Substitutions in a minibinder against adenylate kinase

The target was adenylate kinase from Bacteroidota: MEASVYRHIHVLGAPGAGVTTLGKALAERLGLSHFDTDDYYWFTDDDLPYRRKRNPEHRLRLLRSDLESAADWVLSGSLCGWGDSLADQFDLVVYLWAPVALRHARIRQREEARYGADRLSPPDGDLNKVYEKFQTWAAGYDSAEGNIRSRAAELNWLEQFSCPVIRIEEDMPVDAMVSRVIALKGS

The starting binder had this sequence: HLNIPTDEELEAMSEDELMEAMKKLMIAFFGVEPSEDVLNLLMHLINEIVGGGDLREEFKSFIKFIQ

Predicted complex (target, then binder):
């Protein structure tokens, strides 16, 4: 395991850019605990279609408790709208973005792993229509309107940090992303 | 036609009512058959797009998007 000067790393970025994958890989490589914001949005049970969503105060309380217990960690996922009070705890922030075609392909691959490729396959897959409609709907991240999560909003949110901020905005393998992050030395 | 709640209606809804109304509006907007897996996929994908506000703010954001 490679030692790191960074103990509290936050990874965020565009949907489908590989945020969770990088977060897990960094945590494994650096010997840190991994947390993902997706685990805090929903009450955890196996009855997914009707899960109750945790309100922001409840999410934040649970996340703070877990981060304190772990001492050193990588947190992947967006905090926009609910987790700004954690911002002063990060000592490194990593922002991921990739062109929309690559993000869409990665989202499809993720959902195929979750549901099986047959269910998302045109024309007979029962989830294919949802996925196709999602592609039509999700055009807003890169083109930025202020009423949804967007590239402009997240880049603006990055401006608040005094810690190092790394932007990885190109297609590269996860192990290359990890190597780039590890190569950055603390000031 | 989509049955979009007014701001007054949104403010009066409980969290359970907001969740049900949002699910109905998403099904109608996307033109899909409801099922547990359809709703789960929609909710996961939408959460990645509209982010992490409370449910009322997320619903308002979705309404602005579809108008």
């Amino acid at each position: 395991m490679e030692a790191s000067v960074y103990r509290h790393i936050h990874v965020l970025g565009a949907p489908g850019a590989g945020v969770t994958t990088l977060g897990k890989a960094l945590a494994e490589r650096l010997g840190l605990s991994h947390f993902d914001t997706d685990d805090y949005y929903w009450f955890t049970d196996d009855d997914l279609p009707y899960r109750r969503k945790r309100n922001p105060e409840h999410r934040l309380r649970l996340l703070r408790s877990d981060l304190e217990s772990a001492a050193d960690w990588v947190l992947s996922g967006s905090l926009c709208g609910w987790g700004d009070s954690l911002a002063d705890q990060f000592d490194l922030v990593v922002y991921l973005w990739a062109p929309v075609a690559l993000r869409h392909a990665r989202i499809r691959q993720r959902e195929e792993a979750r549901y099986g490729a047959d269910r998302l396959s045109p024309p007979d897959g029962d989830l294919n229509k949802v996925y196709e409609k999602f592609q039509t709907w999700a055009a807003g991240y890169d083109s930025a309107e202020g009423n949804i999560r967007s590239r402009a909003a997240e880049l603006n949110w990055l401006e608040q940090f005094s810690c190092p901020v790394i932007r990885i905005e190109e297609d590269m393998p996860v192990d290359a992303m990890v190597s780039r992050v590890i190569a950055l030395k603390g000031s | 036609h989509l049955n979009i709640p007014t701001d007054e209606e949104l403010e009066a809804m409980s969290e359970d009512e907001l969740m049900e109304a949002m699910k109905k509006l998403m099904i109608a907007f996307f033109g899909v058959e409801p099922s547990e897996d359809v709703l789960n996929l929609l909710m996961h994908l939408i959460n990645e797009i509209v982010g992490g506000g409370d449910l009322r703010e997320e619903f308002k954001s979705f309404i602005k998007f579809i108008q």

Every structure and outcome here was computed, and none was measured experimentally.

1. The first trial changed phenylalanine 30 to alanine, glutamate 36 to aspartate and leucine 42 to arginine. In the starting binder, the initial reference, these residues lay against the target's Lys133, Pro49 and Val130, respectively. The variant was predicted to bind more weakly. It could not be placed reliably on the target. Removing an aromatic ring and putting a charge beside a valine may both have hurt, but their effects could not be separated.

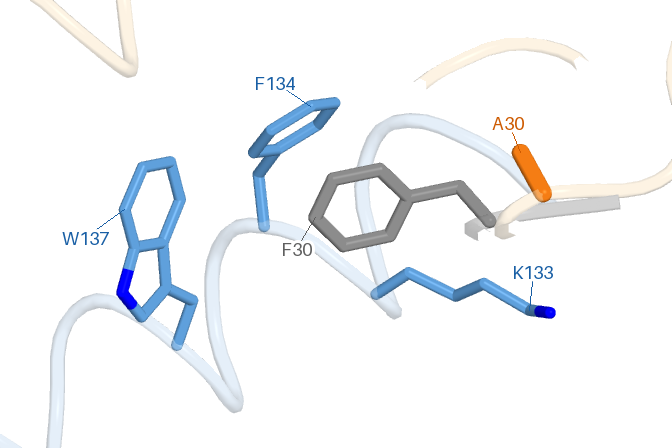
Phenylalanine 30 to alanine, with the old side chain in gray, the new in orange and the target's Lys133, Phe134 and Trp137 in blue. Throughout, dashed lines are the polar contacts of just the one model drawn; the description keeps to bonds found in a majority of the models.

2. Glutamate 20 to tryptophan altered a site in the binder's second helix that had no lasting contact with the target. Predicted binding was essentially unchanged. The tryptophan found no steady partner either, suggesting that a large ring added little at this position.

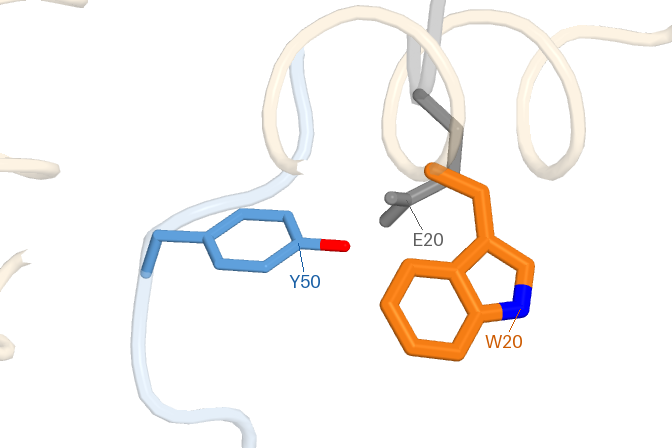
Glutamate 20 to tryptophan, with the target's Tyr50.

3. Asparagine 40, in the third helix, only grazed the target's Arg51 and Tyr115. With asparagine 40 to glutamate, the design came out level with the reference in the prediction. Glu40 formed a salt bridge to the target's Arg114, but such pairs may repay little more than the cost of shedding water. The substitution was not kept.

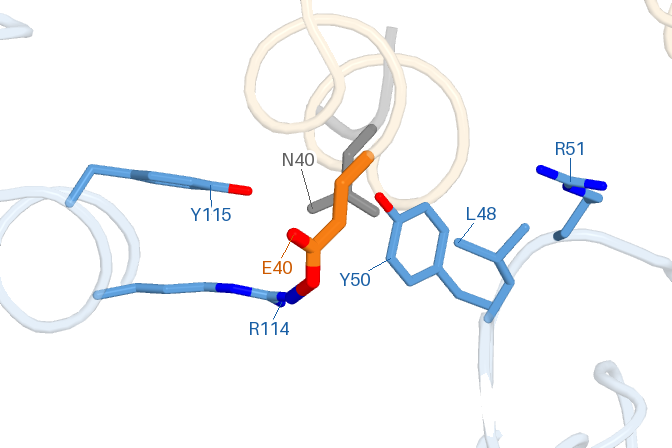
Asparagine 40 to glutamate, with the target's Arg51, Arg114 and Tyr115.

4. Leucine 39 to alanine shortened a side chain that rested on the target's Tyr50. The prediction showed no real difference. Alanine made no steady contact, and the binder's Met43 drew away from the target's Trp42, so these contacts appeared dispensable. The starting binder remained the reference.

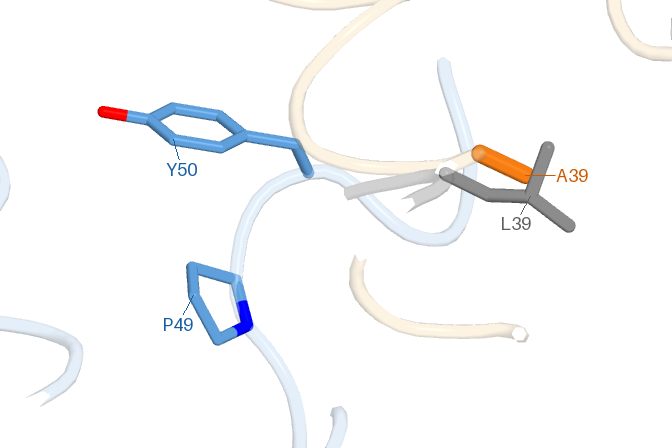
Leucine 39 to alanine, with the target's Pro49 and Tyr50.

5. This trial combined leucine 39 to isoleucine, methionine 43 to aspartate and glycine 52 to serine. Leu39 had touched the target's Tyr50 and Met43 its Trp42, while the backbone of Gly52 had hydrogen-bonded to its Arg59 and Cys80. The variant was predicted to bind far more tightly and became the reference. Ile39 had no steady partner and Asp43 only brushed the target's Tyr50, whereas Ser52 hydrogen-bonded to its Tyr41, Ser78, Cys80 and Trp82. Elsewhere, the binder's Met22 and Met26 settled against the target's Trp137, with Met26 also reaching Phe134. This trial alone could not apportion the credit.

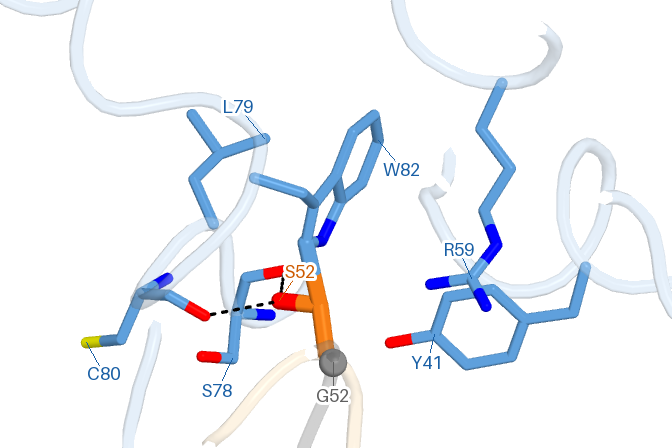
Glycine 52 to serine, with the target's Tyr41, Arg59, Ser78, Cys80 and Trp82.

6. Serine 52 to glycine reversed one of those substitutions, at the loop residue bonded to the target's Tyr41, Ser78, Cys80 and Trp82. The design came out ahead in the prediction and replaced the reference. Gly52 made only a backbone hydrogen bond to the target's Arg59, so the serine's richer bonding had brought no net benefit, perhaps because it crowded or strained the loop. The earlier gain therefore traced to Ile39, Asp43 or both, which were carried forward.

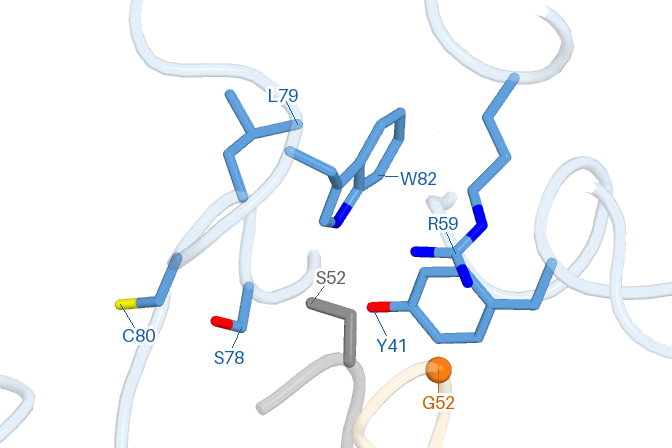
Serine 52 to glycine, with the target's Tyr41, Arg59, Ser78, Cys80 and Trp82.

7. Glutamate 48 to leucine replaced a residue that formed a salt bridge with the target's Arg110, hydrogen-bonded to Gly16 and Arg149, and lay against Pro15 and Ile107. Predicted binding stayed about the same, and the reference stood. Leucine kept the nonpolar contacts and the backbone bond to Arg149, which suggested that the charge was not essential.

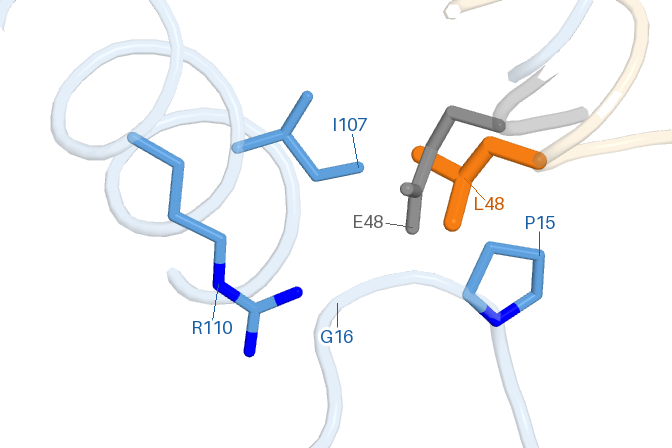
Glutamate 48 to leucine, with the target's Pro15, Gly16, Ile107 and Arg110.

8. Glycine 52 to tyrosine put a ring on the loop residue whose backbone bonded to the target's Arg59. Weaker binding was predicted. Tyr52 leaned on the target's Ser78 and Arg149, and its backbone bonded to Tyr41 instead. As with serine, the added contacts may not have made up for disturbing the loop.

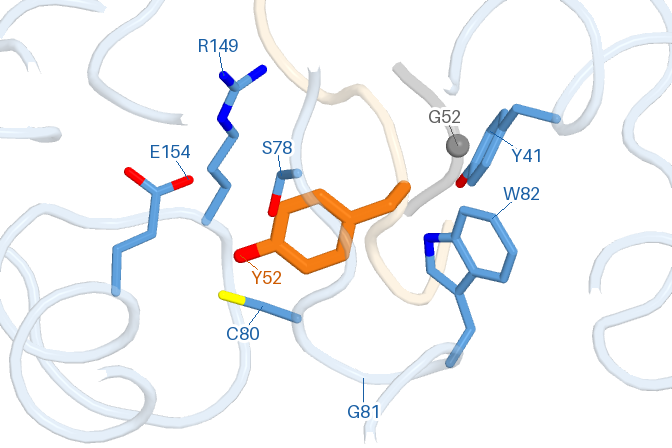
Glycine 52 to tyrosine, with the target's Tyr41, Ser78 and Arg149.

9. Histidine 44, in the third helix, hydrogen-bonded to the target's Glu111 and Arg114 and lay along the latter. Changing histidine 44 to leucine left the design behind in the prediction. Leucine still touched Arg114 but could form neither bond, and was probably a poor match for these charged neighbors.

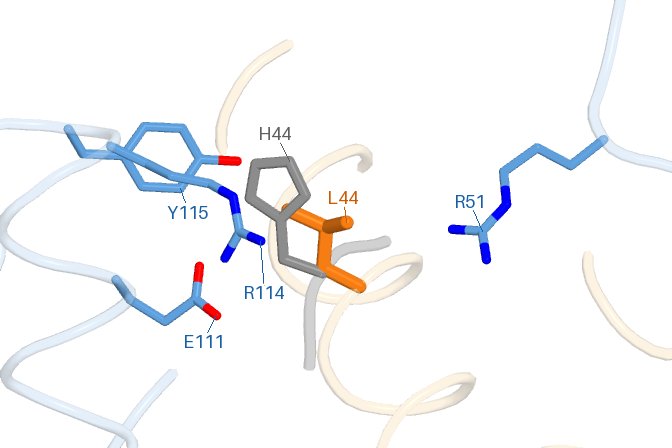
Histidine 44 to leucine, with the target's Glu111 and Arg114.

10. Methionine 22 to asparagine, leucine 42 to isoleucine and phenylalanine 62 to tryptophan were tried together. Met22 and Phe62 had both contacted the target's Trp137, and Leu42 its Val130. The variant was predicted to bind far more weakly. The binder shifted on the target, and although Ile42 still met Val130, neither Asn22 nor Trp62 held a steady contact. The binder's Met26 also left the target's Phe134 and Trp137. Lost packing around these rings was a plausible cause, though no single substitution could be blamed.

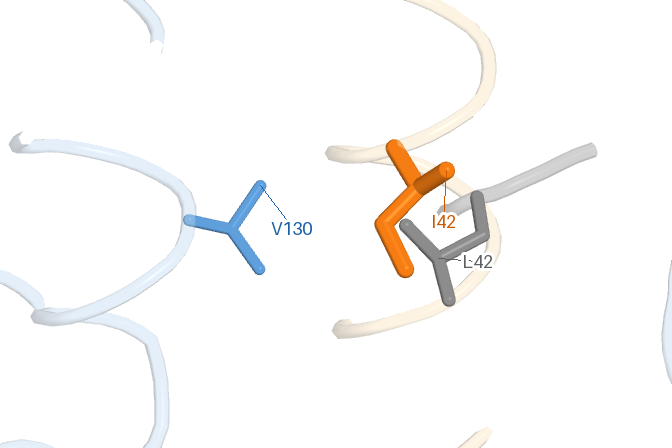
Leucine 42 to isoleucine, with the target's Val130 and the old binder superimposed on the new pose.

11. Glycine 52 to methionine introduced a long, flexible side chain where the backbone had bonded to the target's Arg59. This design came out far behind in the prediction. Met52 pressed against the target's Thr37, Asp38, Tyr41 and Ser78, and the Arg59 bond disappeared. Since small polar, aromatic and aliphatic residues had all trailed glycine, the site probably needed its compactness or backbone freedom.

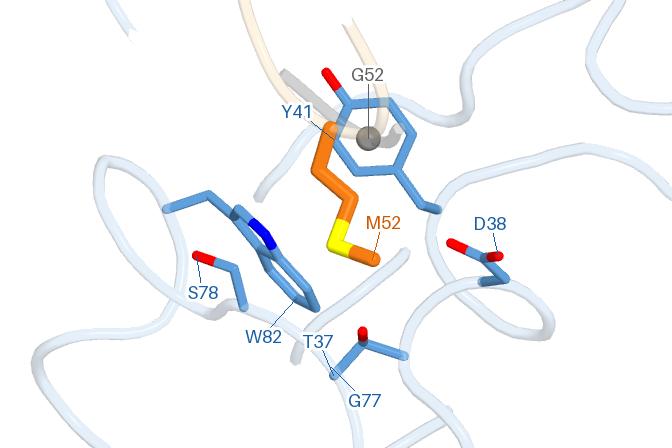
Glycine 52 to methionine, with the target's Thr37, Asp38, Tyr41 and Ser78.

12. The next trial made lysine 23 to arginine, glutamate 57 to aspartate and phenylalanine 62 to isoleucine. Lys23 had skimmed the target's Tyr50, Glu57 had touched its Ile148, and Phe62 its Trp137. Predicted binding was much weaker. Arg23 lay against the target's Tyr50 and bonded to the backbone of Arg51, but Asp57 and Ile62 lost their partners. The binder's Met22 and Met26 also parted from the target's Trp137 and Phe134, respectively. The resemblance to trial 10 pointed toward Phe62, without isolating it.

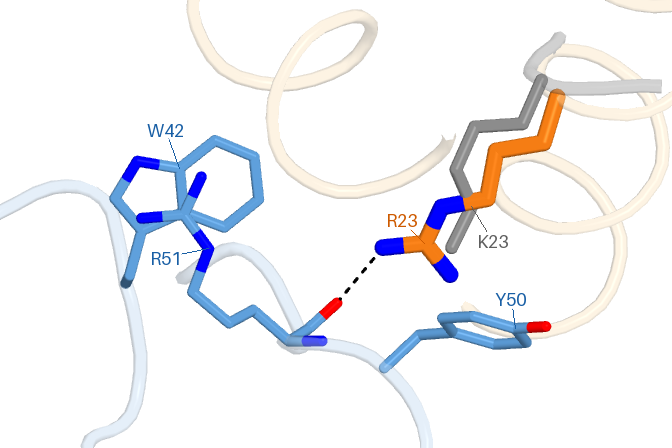
Lysine 23 to arginine, with the target's Trp42, Tyr50 and Arg51 and the old binder superimposed on the new pose.

13. Glycine 53 to tyrosine enlarged a loop residue that made only glancing contact with the target's Lys53. The variant was predicted to bind more tightly and was adopted as the reference. Tyr53 hydrogen-bonded to the target's Ser78 and Glu154 and nestled against Cys80, Ile148 and Arg149. Unlike its neighbor at 52, this position apparently faced a space that suited a ring with a polar tip.

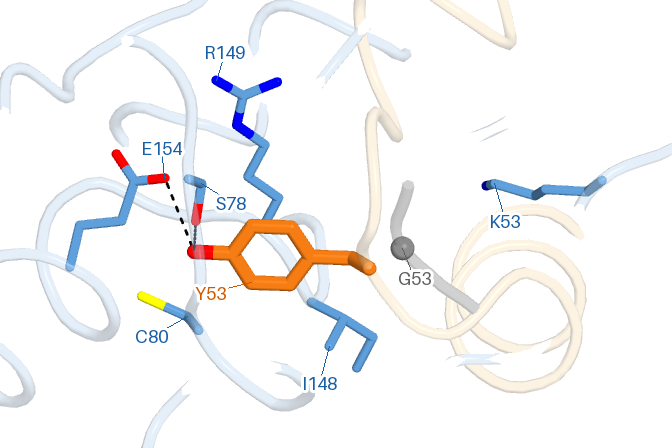
Glycine 53 to tyrosine, with the target's Ser78, Cys80, Ile148, Arg149 and Glu154.

14. Glutamate 58, in the fourth helix, touched the target's Asn147 and Ile148 and hydrogen-bonded to the backbone of Ile148 and Arg149. Substituting glutamate 58 to proline put the design behind in the prediction. Proline retained only the Ile148 contact, and the binder's Tyr53 lost its bond to the target's Glu154. The missing carboxylate, or proline's tendency to distort helices, could have been responsible.

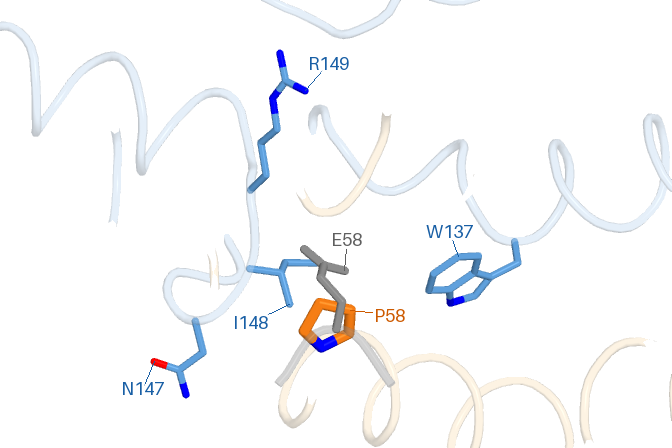
Glutamate 58 to proline, with the target's Asn147, Ile148 and Arg149.

15. Glycine 52 to aspartate added a charge to a residue whose backbone now bonded to both Tyr41 and Arg59 of the target. The design was predicted to bind more weakly. Asp52 kept the Tyr41 bond and touched Ser78, but lost Arg59 despite their opposite charges. This again suggested that the loop was best served by having no side chain there.

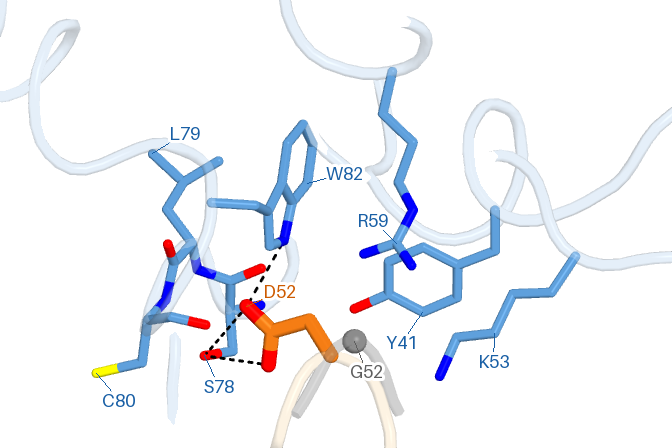
Glycine 52 to aspartate, with the target's Tyr41, Arg59 and Ser78.

16. Isoleucine 49 to methionine altered a third-helix residue seated among the target's Pro15, Phe134, Trp137 and Ala138. The prediction put it about even with the reference, which was retained. Methionine gave up Pro15, reached the target's Tyr141 and Asn147, and preserved a backbone bond to Arg149. The pocket seemed to accept either hydrophobic shape.

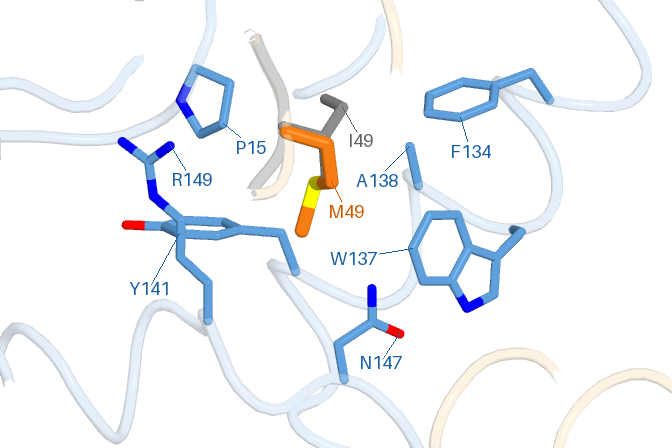
Isoleucine 49 to methionine, with the target's Pro15, Phe134, Trp137, Ala138, Tyr141 and Asn147.

The best design came from trial 13 and was predicted to bind far more tightly than the starting binder, with a confidently modelled interface. It carried leucine 39 to isoleucine, methionine 43 to aspartate and glycine 53 to tyrosine.

Its sequence was: HLNIPTDEELEAMSEDELMEAMKKLMIAFFGVEPSEDVINLLDHLINEIVGGYDLREEFKSFIKFIQ

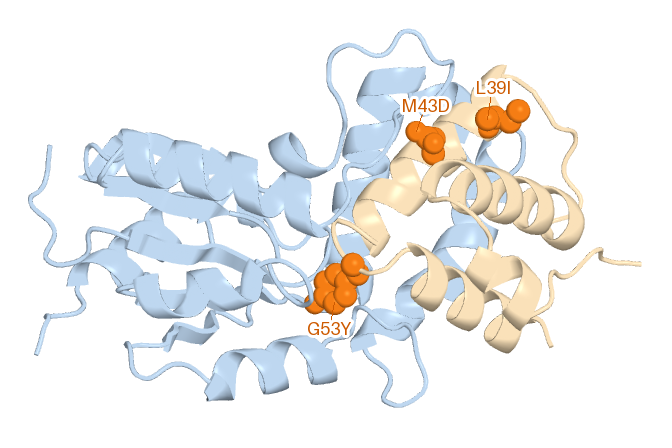
The final complex, with the target in pale blue, the binder in pale orange and side chains that differ from the start as orange spheres.

Overall, the predictions favored hydrophobic cover for the target's Val130, Phe134 and Trp137, supplied by the binder's Met22, Met26, Phe30, Leu42, Leu45, Ile46, Ile49, Phe62 and Phe65. Methionine served equally well at 49, but every combined substitution involving positions 22, 30, 42 or 62 fell behind. Isoleucine 39 with aspartate 43 was favored as a pair, although their own contacts did not explain why.

At the more polar sites, the predictions preferred histidine to leucine at 44, beside the target's Glu111 and Arg114, and glutamate to proline at 58, where it bonded to the target's backbone. Salt bridges from positions 40 and 48 appeared optional. In the binder's loop, they favored tyrosine at 53, reaching the target's Ser78 and Glu154, and glycine at 52, where every side chain tried was predicted to weaken binding.